Scientist: How does a small helical binder cover a patch of leucine, valine and alanine side chains while also satisfying an asparagine among them? That is the problem posed by this site on a thioredoxin family protein from Microbacteriaceae.

The target sequence is: MKLLFFASSFCEPCIQTRAVLDQASTLVPALTIAELDAVSHEAEAERAGIRSTPTVIVLDQDDAEVFRAEGVPTLNQVLVALAKAV

The starting 64-residue minibinder is: NKKEELFVEIMLKLVEKNAKEGDKEALEVLEKIVEDVLKEDDISDEFRRKLKSILRMIKKAKSQ

Structure prediction before any mutation:
């Protein structure tokens, strides 16, 4: 299962989000996280419809989006999304 | 199968975390998710048994 994390520089909520995602990765070793700087990866951010950072997107095995959070997600939200994405 | 095993693993970690924190609203959400998966016709007998065990754990945690 895959998670896209769009972040930017000088973004305090992105630091908090990274901490949540690190916890999720520890609990779910099968999780693959791609952290993308929204400025450096502008094309990817546009294709994903990113309006702000942080934005977290969970994809299922068919690369269909099953969860999106704008802002800092909770660990519960991330883990529930991962369970649904299996 | 590997997908069923991963689902059980994630759900057990969610139930354990939320039971420890006393988050009954989160436990209700988890209960609904497990109940919905149990309605599926094509899940293995082993998976069904594990899901029912998880459901019992959730119900116990909600009553504490």
């Amino acid at each position: 299962m895959k998670l896209l994390f769009f972040a930017s520089s000088f973004c305090e909520p992105c630091i908090q989000t990274r901490a949540v995602l690190d916890q999720a990765s520890t609990l779910v070793p099968a999780l693959t996280i791609a952290e993308l700087d929204a400025v450096s990866h502008e094309a990817e951010a546009e294709r994903a419809g990113i309006r702000s950072t942080p934005t977290v997107i969970v994809l299922d095995q068919d690369d269909a989006e099953v969860f999106r959070a704008e802002g800092v997600p909770t660990l519960n939200q991330v883990l529930v999304a991962l369970a649904k994405a299996v | 199968n590997k997908k069923e095993e991963l689902f059980v693993e994630i759900m057990l970690k969610l139930v354990e975390k939320n039971a420890k924190e006393g988050d009954k609203e989160a436990l209700e959400v988890l209960e609904k998710i497990v109940e919905d998966v149990l309605k599926e016709d094509d899940i293995s007998d082993e998976f069904r048994r594990k899901l029912k065990s998880i459901l019992r754990m959730i119900k116990k945690a909600k009553s504490q």

Colleague: The structures and binding effects here are all computed, so they are plausible estimates rather than measurements. The binder's first helix lays Leu6, Phe7, Ile10 and Leu14 across the patch, while its Lys17 and Asn18 hydrogen-bond to target Asn76. Each mutant is compared with the template, the best design so far.

Scientist: What does Lys3Gln+Ile10Trp+Leu14Trp+Ala26Thr do?

Colleague: In helix 1, Lys3 grazes target Gln61 and Val86, Ile10 meets target Val28, Leu82 and Ala83, and Leu14 covers target Asn76, Leu79 and Val80. Ala26, in helix 2, brushes target Asn76. The mutant is a far poorer predicted binder, with no reliable placement. The tryptophans may crowd the interface, but no substitution is isolated.

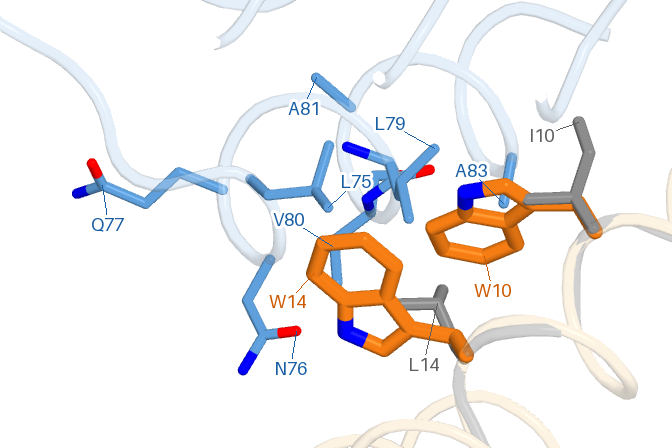
Ile10Trp and Leu14Trp overlaid on the template's pose near target Asn76, Leu79, Val80 and Ala83, with old side chains gray, new ones orange and target residues blue. Here and below, any dashes link polar atoms that lie close in one sampled model; the discussion ignores those that don't recur across predictions.

Scientist: And Asp23Asn?

Colleague: Asp23, in the loop after helix 1, only skims target Asn76. The substitution is predicted to weaken binding greatly, leaving the pose uncertain. So marginal a contact hardly explains that; perhaps the carboxylate helps organize the loop.

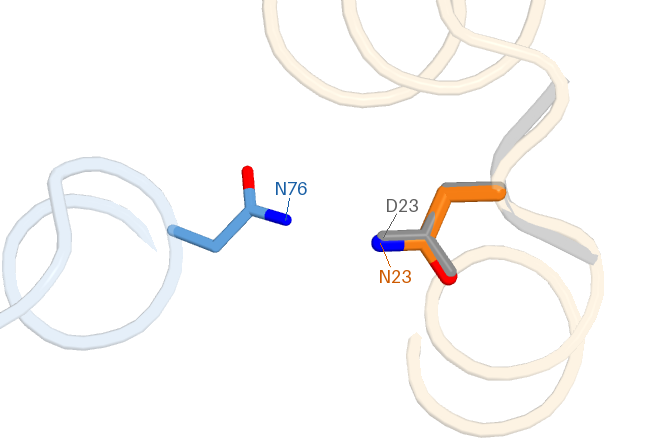
Asp23Asn overlaid on the template's pose beside target Asn76.

Scientist: What about Val8Ala?

Colleague: Val8 lies in helix 1 without lasting target contact. The mutant is a better predicted binder and becomes the template. Ala8 also stays off the target, but binder Ile10 now reaches target Leu79, possibly because the helix settles differently.

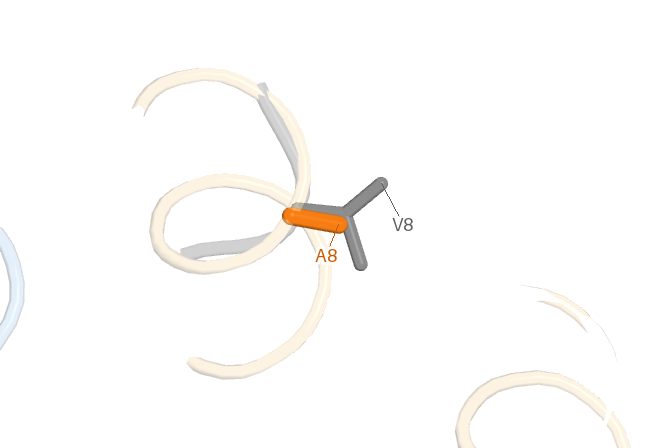
Val8Ala, with no target residue close enough to draw.

Scientist: Does Glu31Gln matter?

Colleague: Glu31, in helix 2, has no regular target partner. Predicted binding is essentially unchanged, and the template stays. The glutamine finds no partner either.

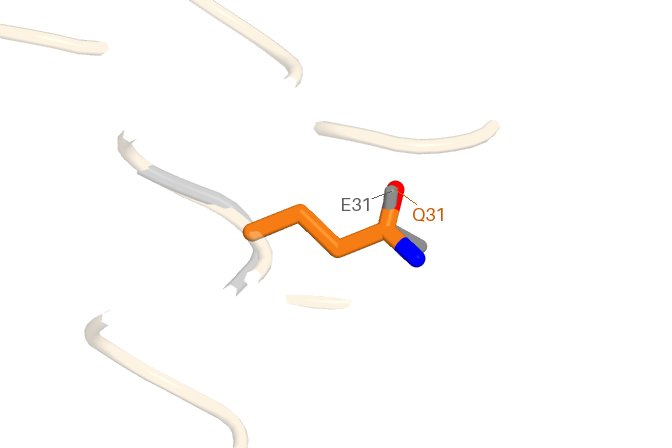
Glu31Gln, with no target residue nearby.

Scientist: How does Leu6Ile+Met11Phe+Asp23Asn+Ala61Pro fare?

Colleague: Leu6 rests against target Met1, Ala30 and Val86. Met11 grazes target Ala83, Asp23 skims target Asn76, and Ala61 sits off the interface in helix 3. The set is predicted to weaken binding sharply, and no dependable pose emerges. Asp23Asn could suffice, given its effect alone, though proline may also disturb helix 3.

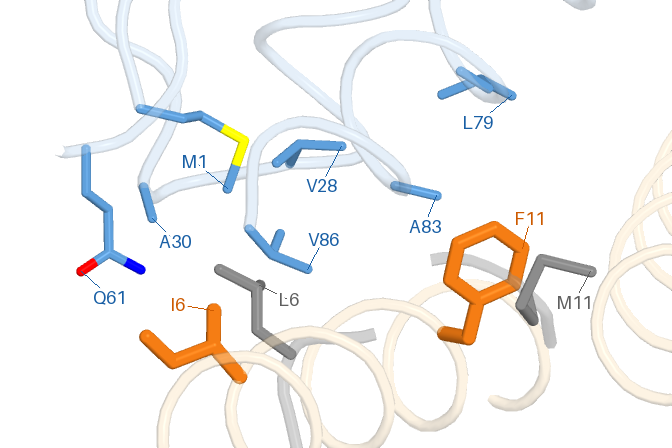
Leu6Ile and Met11Phe with target residues including Met1, Ala30, Ala83 and Val86.

Scientist: What happens with Ile33Glu?

Colleague: Ile33, in helix 2, leans on target Val80. The mutant is a comparable predicted binder and is not kept. Glu33 retains that contact and forms a salt bridge with target Lys84, while binder Leu6 loses target Ala30. An exposed ion pair may scarcely repay the cost of shedding water.

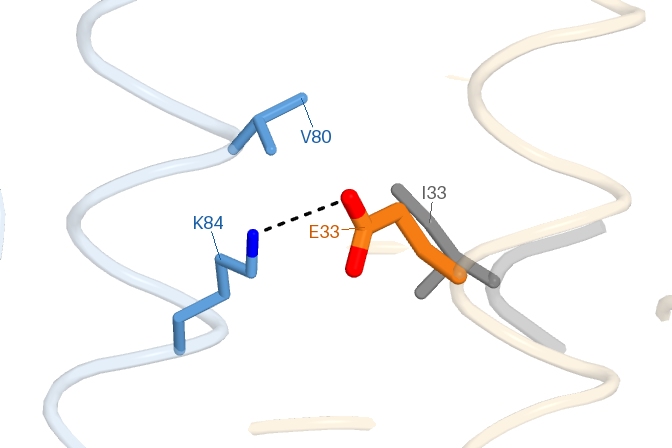
Ile33Glu beside target Val80 and Lys84.

Scientist: And Ile10Met?

Colleague: Ile10 nestles among target Val28, Leu79, Leu82 and Ala83. Methionine makes a much poorer predicted binder that cannot be placed with confidence. Both residues are nonpolar, so isoleucine's compact, branched shape probably matters.

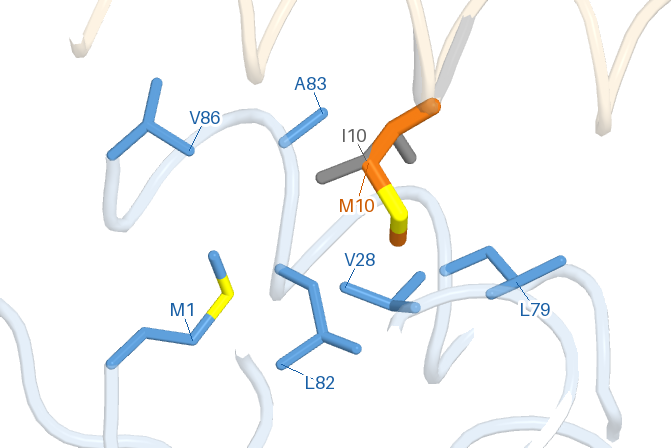
Ile10Met overlaid on the template's pose among target Val28, Leu79, Leu82 and Ala83.

Scientist: What does Lys13Leu do?

Colleague: Lys13, in helix 1, lies against target Leu27 and hydrogen-bonds to its backbone. The substitution is predicted to strengthen binding and joins the template. Leu13 keeps the contact without the hydrogen bond, and binder Leu6 loses target Ala30. That bond seems dispensable, but the contacts don't clearly explain the gain.

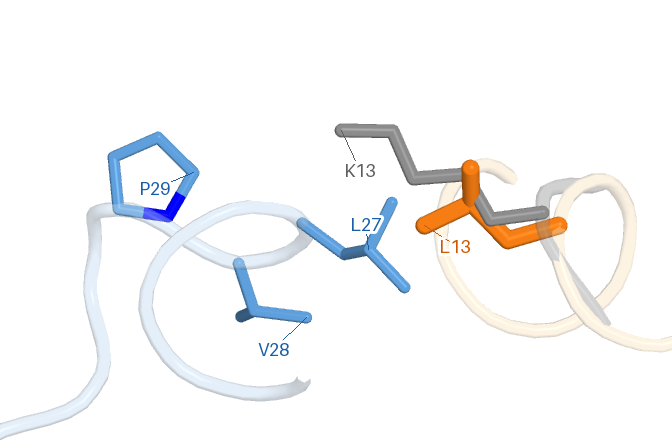
Lys13Leu beside target Leu27, Val28 and Pro29.

Scientist: How about Asp45Gly?

Colleague: Asp45 is in helix 3, off the interface. Predicted binding holds about level, so the template stands. Glycine likewise makes no lasting target contact.

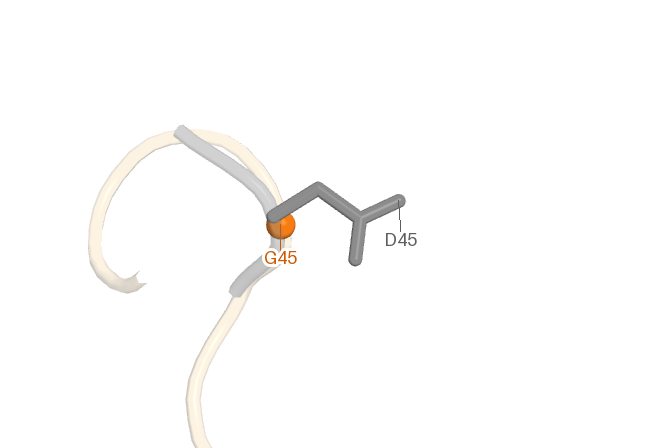
Asp45Gly, with no target residue in range.

Scientist: And Glu5Asp+Phe7Trp+Ala26Met+Asp41Thr?

Colleague: Phe7 covers target Ala83 and Val86, and Ala26 brushes target Asn76. Glu5 in helix 1 and Asp41 in a loop lack steady partners. This is a better predicted binder, and all four substitutions carry forward. Trp7 covers the same pair and Met26 rests against target Asn76, while binder Ile33 leaves target Val80. The larger side chains may bury more surface, but their contributions cannot be separated here.

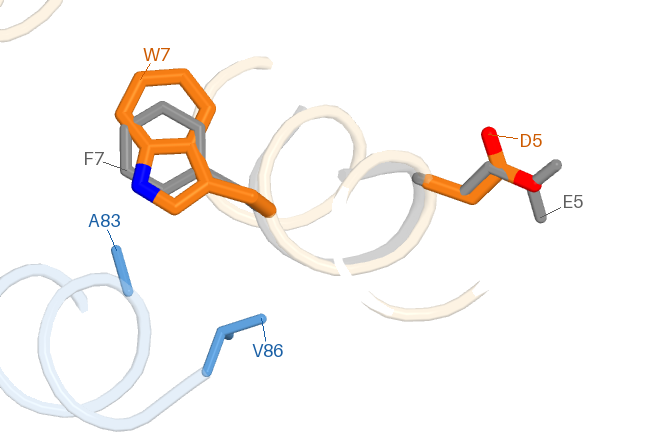
Phe7Trp and Glu5Asp with target Ala83 and Val86.

Scientist: What comes of Lys3Trp?

Colleague: In this template, Lys3 lies against target Val86. Tryptophan is predicted to weaken binding greatly. It still meets that valine, so the contacts leave the loss unexplained.

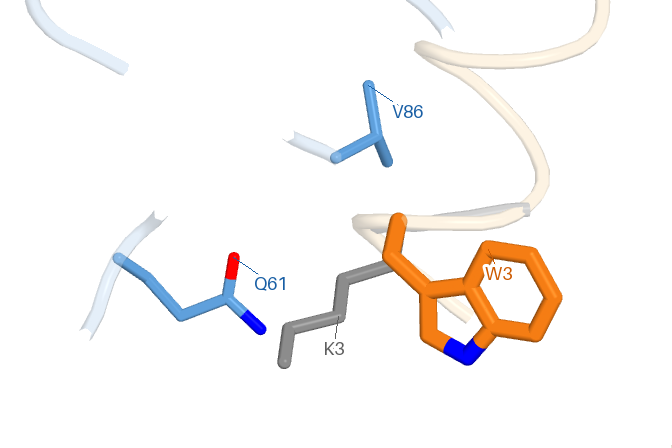
Lys3Trp near target Gln61 and Val86.

Scientist: And Lys3Ala?

Colleague: Starting from the same lysine contact with target Val86, this gives a poorer predicted binder. Ala3 scarcely reaches the valine. Together, the two mutants suggest that lysine's flexible length or its charge suits this edge.

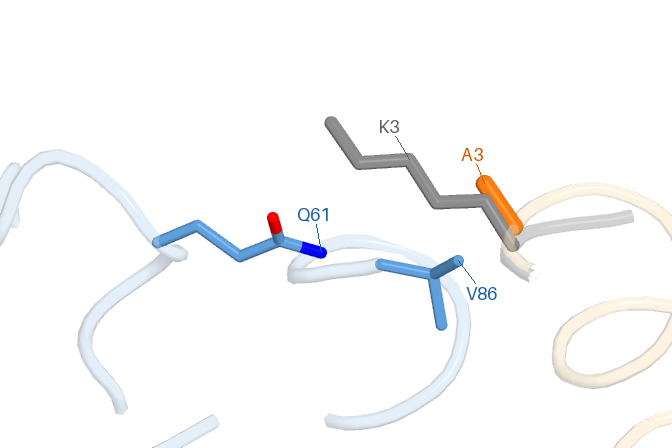
Lys3Ala near target Gln61 and Val86.

Scientist: What about Leu13Asn+Leu14Val+Lys17His+Met26Phe?

Colleague: Leu13 meets target Leu27, and Leu14 spans target Asn76, Leu79 and Val80. Lys17 lies along target Leu75 and hydrogen-bonds to target Asn76, which binder Met26 also touches. The mutant is a far poorer predicted binder. Asn13 adds a hydrogen bond to the backbone of target Leu27, and binder Phe26 and Ile33 gain target Val80. However, Val14 keeps only target Leu79, His17 touches target Leu27 and Leu75 without lysine's hydrogen bond, and binder Ile10 loses target Leu82. Thinner central packing may be responsible.

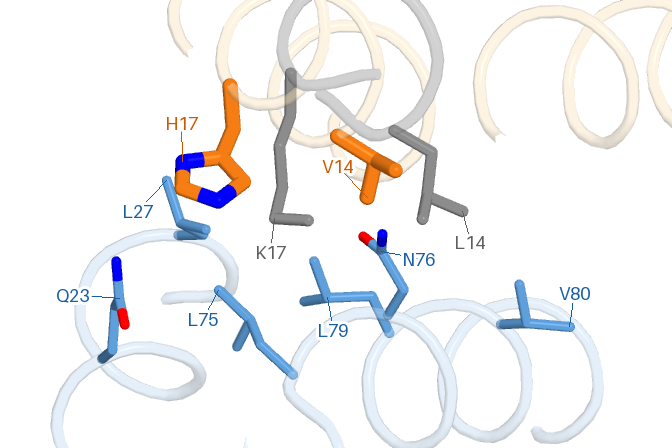
Lys17His and Leu14Val near target Leu27, Leu75, Asn76, Leu79 and Val80.

Scientist: How does Trp7Phe+Lys17Ile+Leu30Val+Ser63Ala compare?

Colleague: Trp7 covers target Ala83 and Val86, and Lys17 engages target Leu75 and Asn76. Leu30 in helix 2 grazes target Val80, while Ser63 in helix 3 has no partner. Predicted binding is much the same, and the template stays. Phe7 keeps only target Ala83, Ile17 makes glancing contacts, and Val30 loses touch. Binder Ile33 gains target Val80 as binder Ile10 loses target Val28, so the changes may offset one another.

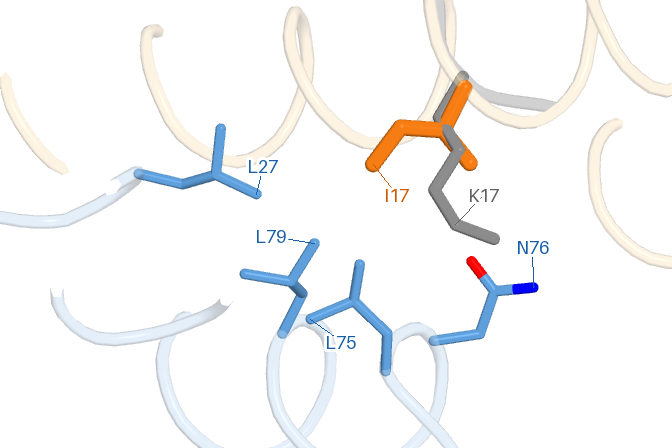
Lys17Ile among target Leu27, Leu75, Asn76 and Leu79.

Scientist: And Trp7Phe+Lys17Ile+Val34Ile+Ser63Ala?

Colleague: Val34, in helix 2, has no steady partner, and the others start as just described. Again predicted binding hardly moves, and nothing is kept. Phe7 holds both target Ala83 and Val86, Ile17 only skims the surface, and binder Lys3 gains target Gln61. The hydrogen bond from Lys17 appears replaceable in these combinations.

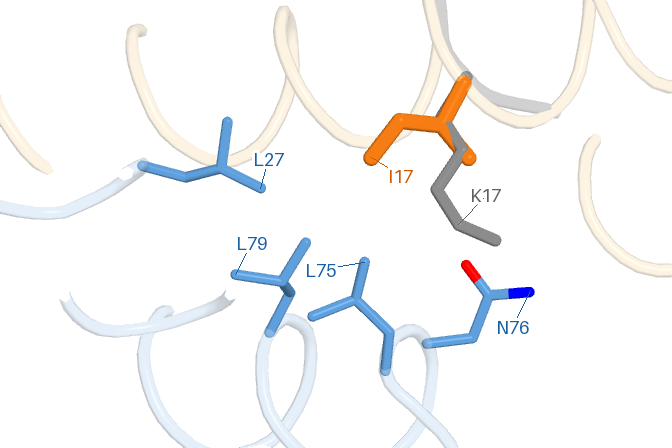
Lys17Ile in this mutant, with target Leu27, Leu75, Asn76 and Leu79.

Scientist: What does Leu14Gln do?

Colleague: Leu14 spans target Asn76, Leu79 and Val80. Glutamine is predicted to weaken binding. The binder adopts a different pose, with Gln14 against target Leu75, probably because a polar amide is ill suited to the largely nonpolar spot leucine fills.

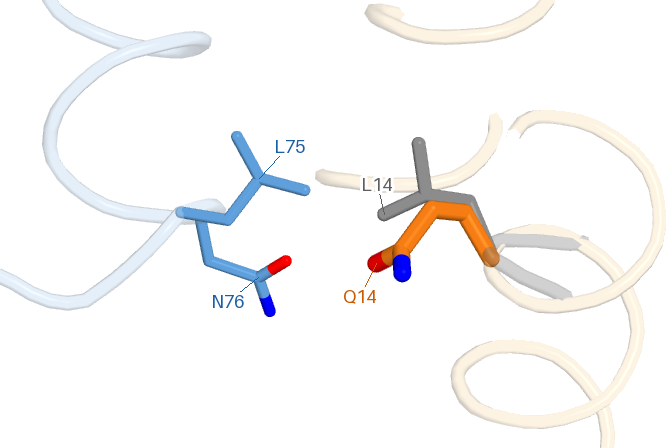
Leu14Gln near target Leu75 and Asn76, with the template overlaid on the mutant's pose.

Scientist: What about the reversal, Leu13Lys?

Colleague: Leu13 rests on target Leu27. The mutant is a similar predicted binder, so leucine stays. Lys13 keeps the contact and restores the backbone hydrogen bond. Leucine's earlier advantage may depend on the surrounding sequence.

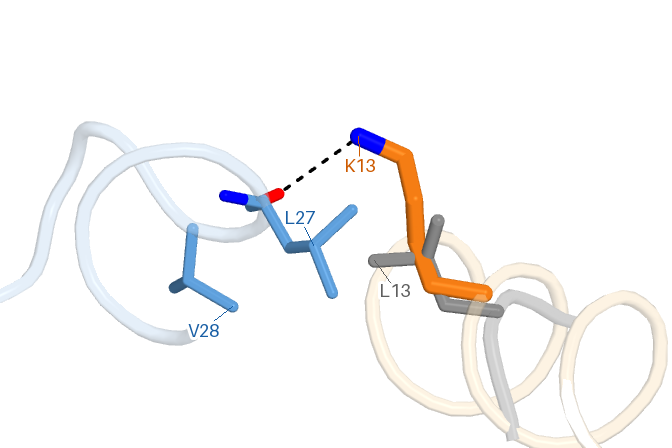
Leu13Lys beside target Leu27 and Val28.

Scientist: And Lys17Arg?

Colleague: Lys17 touches target Leu75 and hydrogen-bonds to target Asn76. Arginine leaves predicted binding about the same and is not adopted. It trades both interactions for contact with target Leu27, suggesting that this position accepts several arrangements.

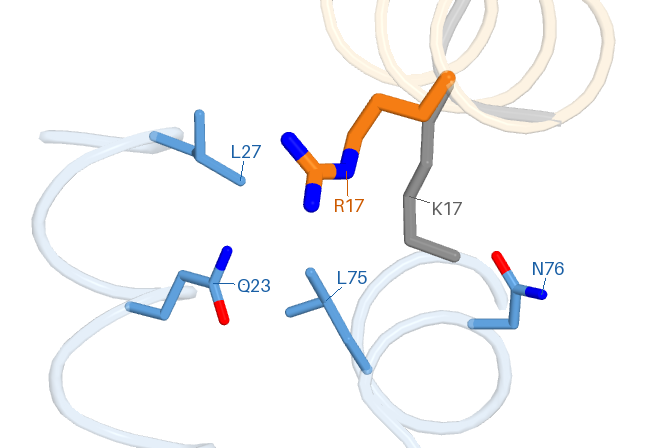
Lys17Arg among target Gln23, Leu27, Leu75 and Asn76.

Scientist: Which design is best overall?

Colleague: The template carrying Glu5Asp+Phe7Trp+Val8Ala+Lys13Leu+Ala26Met+Asp41Thr. It is a far better predicted binder than the start, with a confidently modelled interface.

Its sequence is: NKKEDLWAEIMLLLVEKNAKEGDKEMLEVLEKIVEDVLKETDISDEFRRKLKSILRMIKKAKSQ

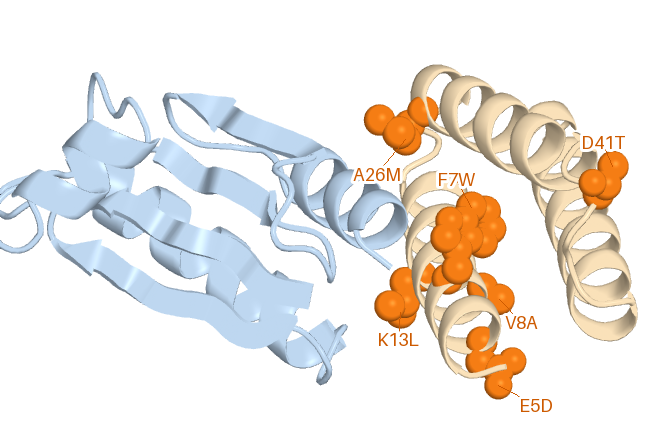
The final complex, with the target pale blue, the binder pale orange and side chains that differ from the start as orange spheres.

Scientist: So what does this target want from a binder?

Colleague: The predictions favor a nonpolar helix face centered on a branched Ile10, among target Met1, Val28, Leu79, Leu82 and Ala83, and on Leu14, over target Asn76, Leu79 and Val80. Binder Leu6, an aromatic residue at position 7 and Lys3 cover the end around target Val86. Binder Lys17, Asn18 and Met26 surround target Asn76, although position 17 tolerates arginine, and position 13 accepts leucine or lysine against target Leu27.

Away from the main contacts, the predictions favor alanine over valine at binder position 8 and aspartate over asparagine at 23. They argue against methionine at 10, glutamine at 14, and tryptophan or alanine at 3, and show no clear reward for a salt bridge to target Lys84.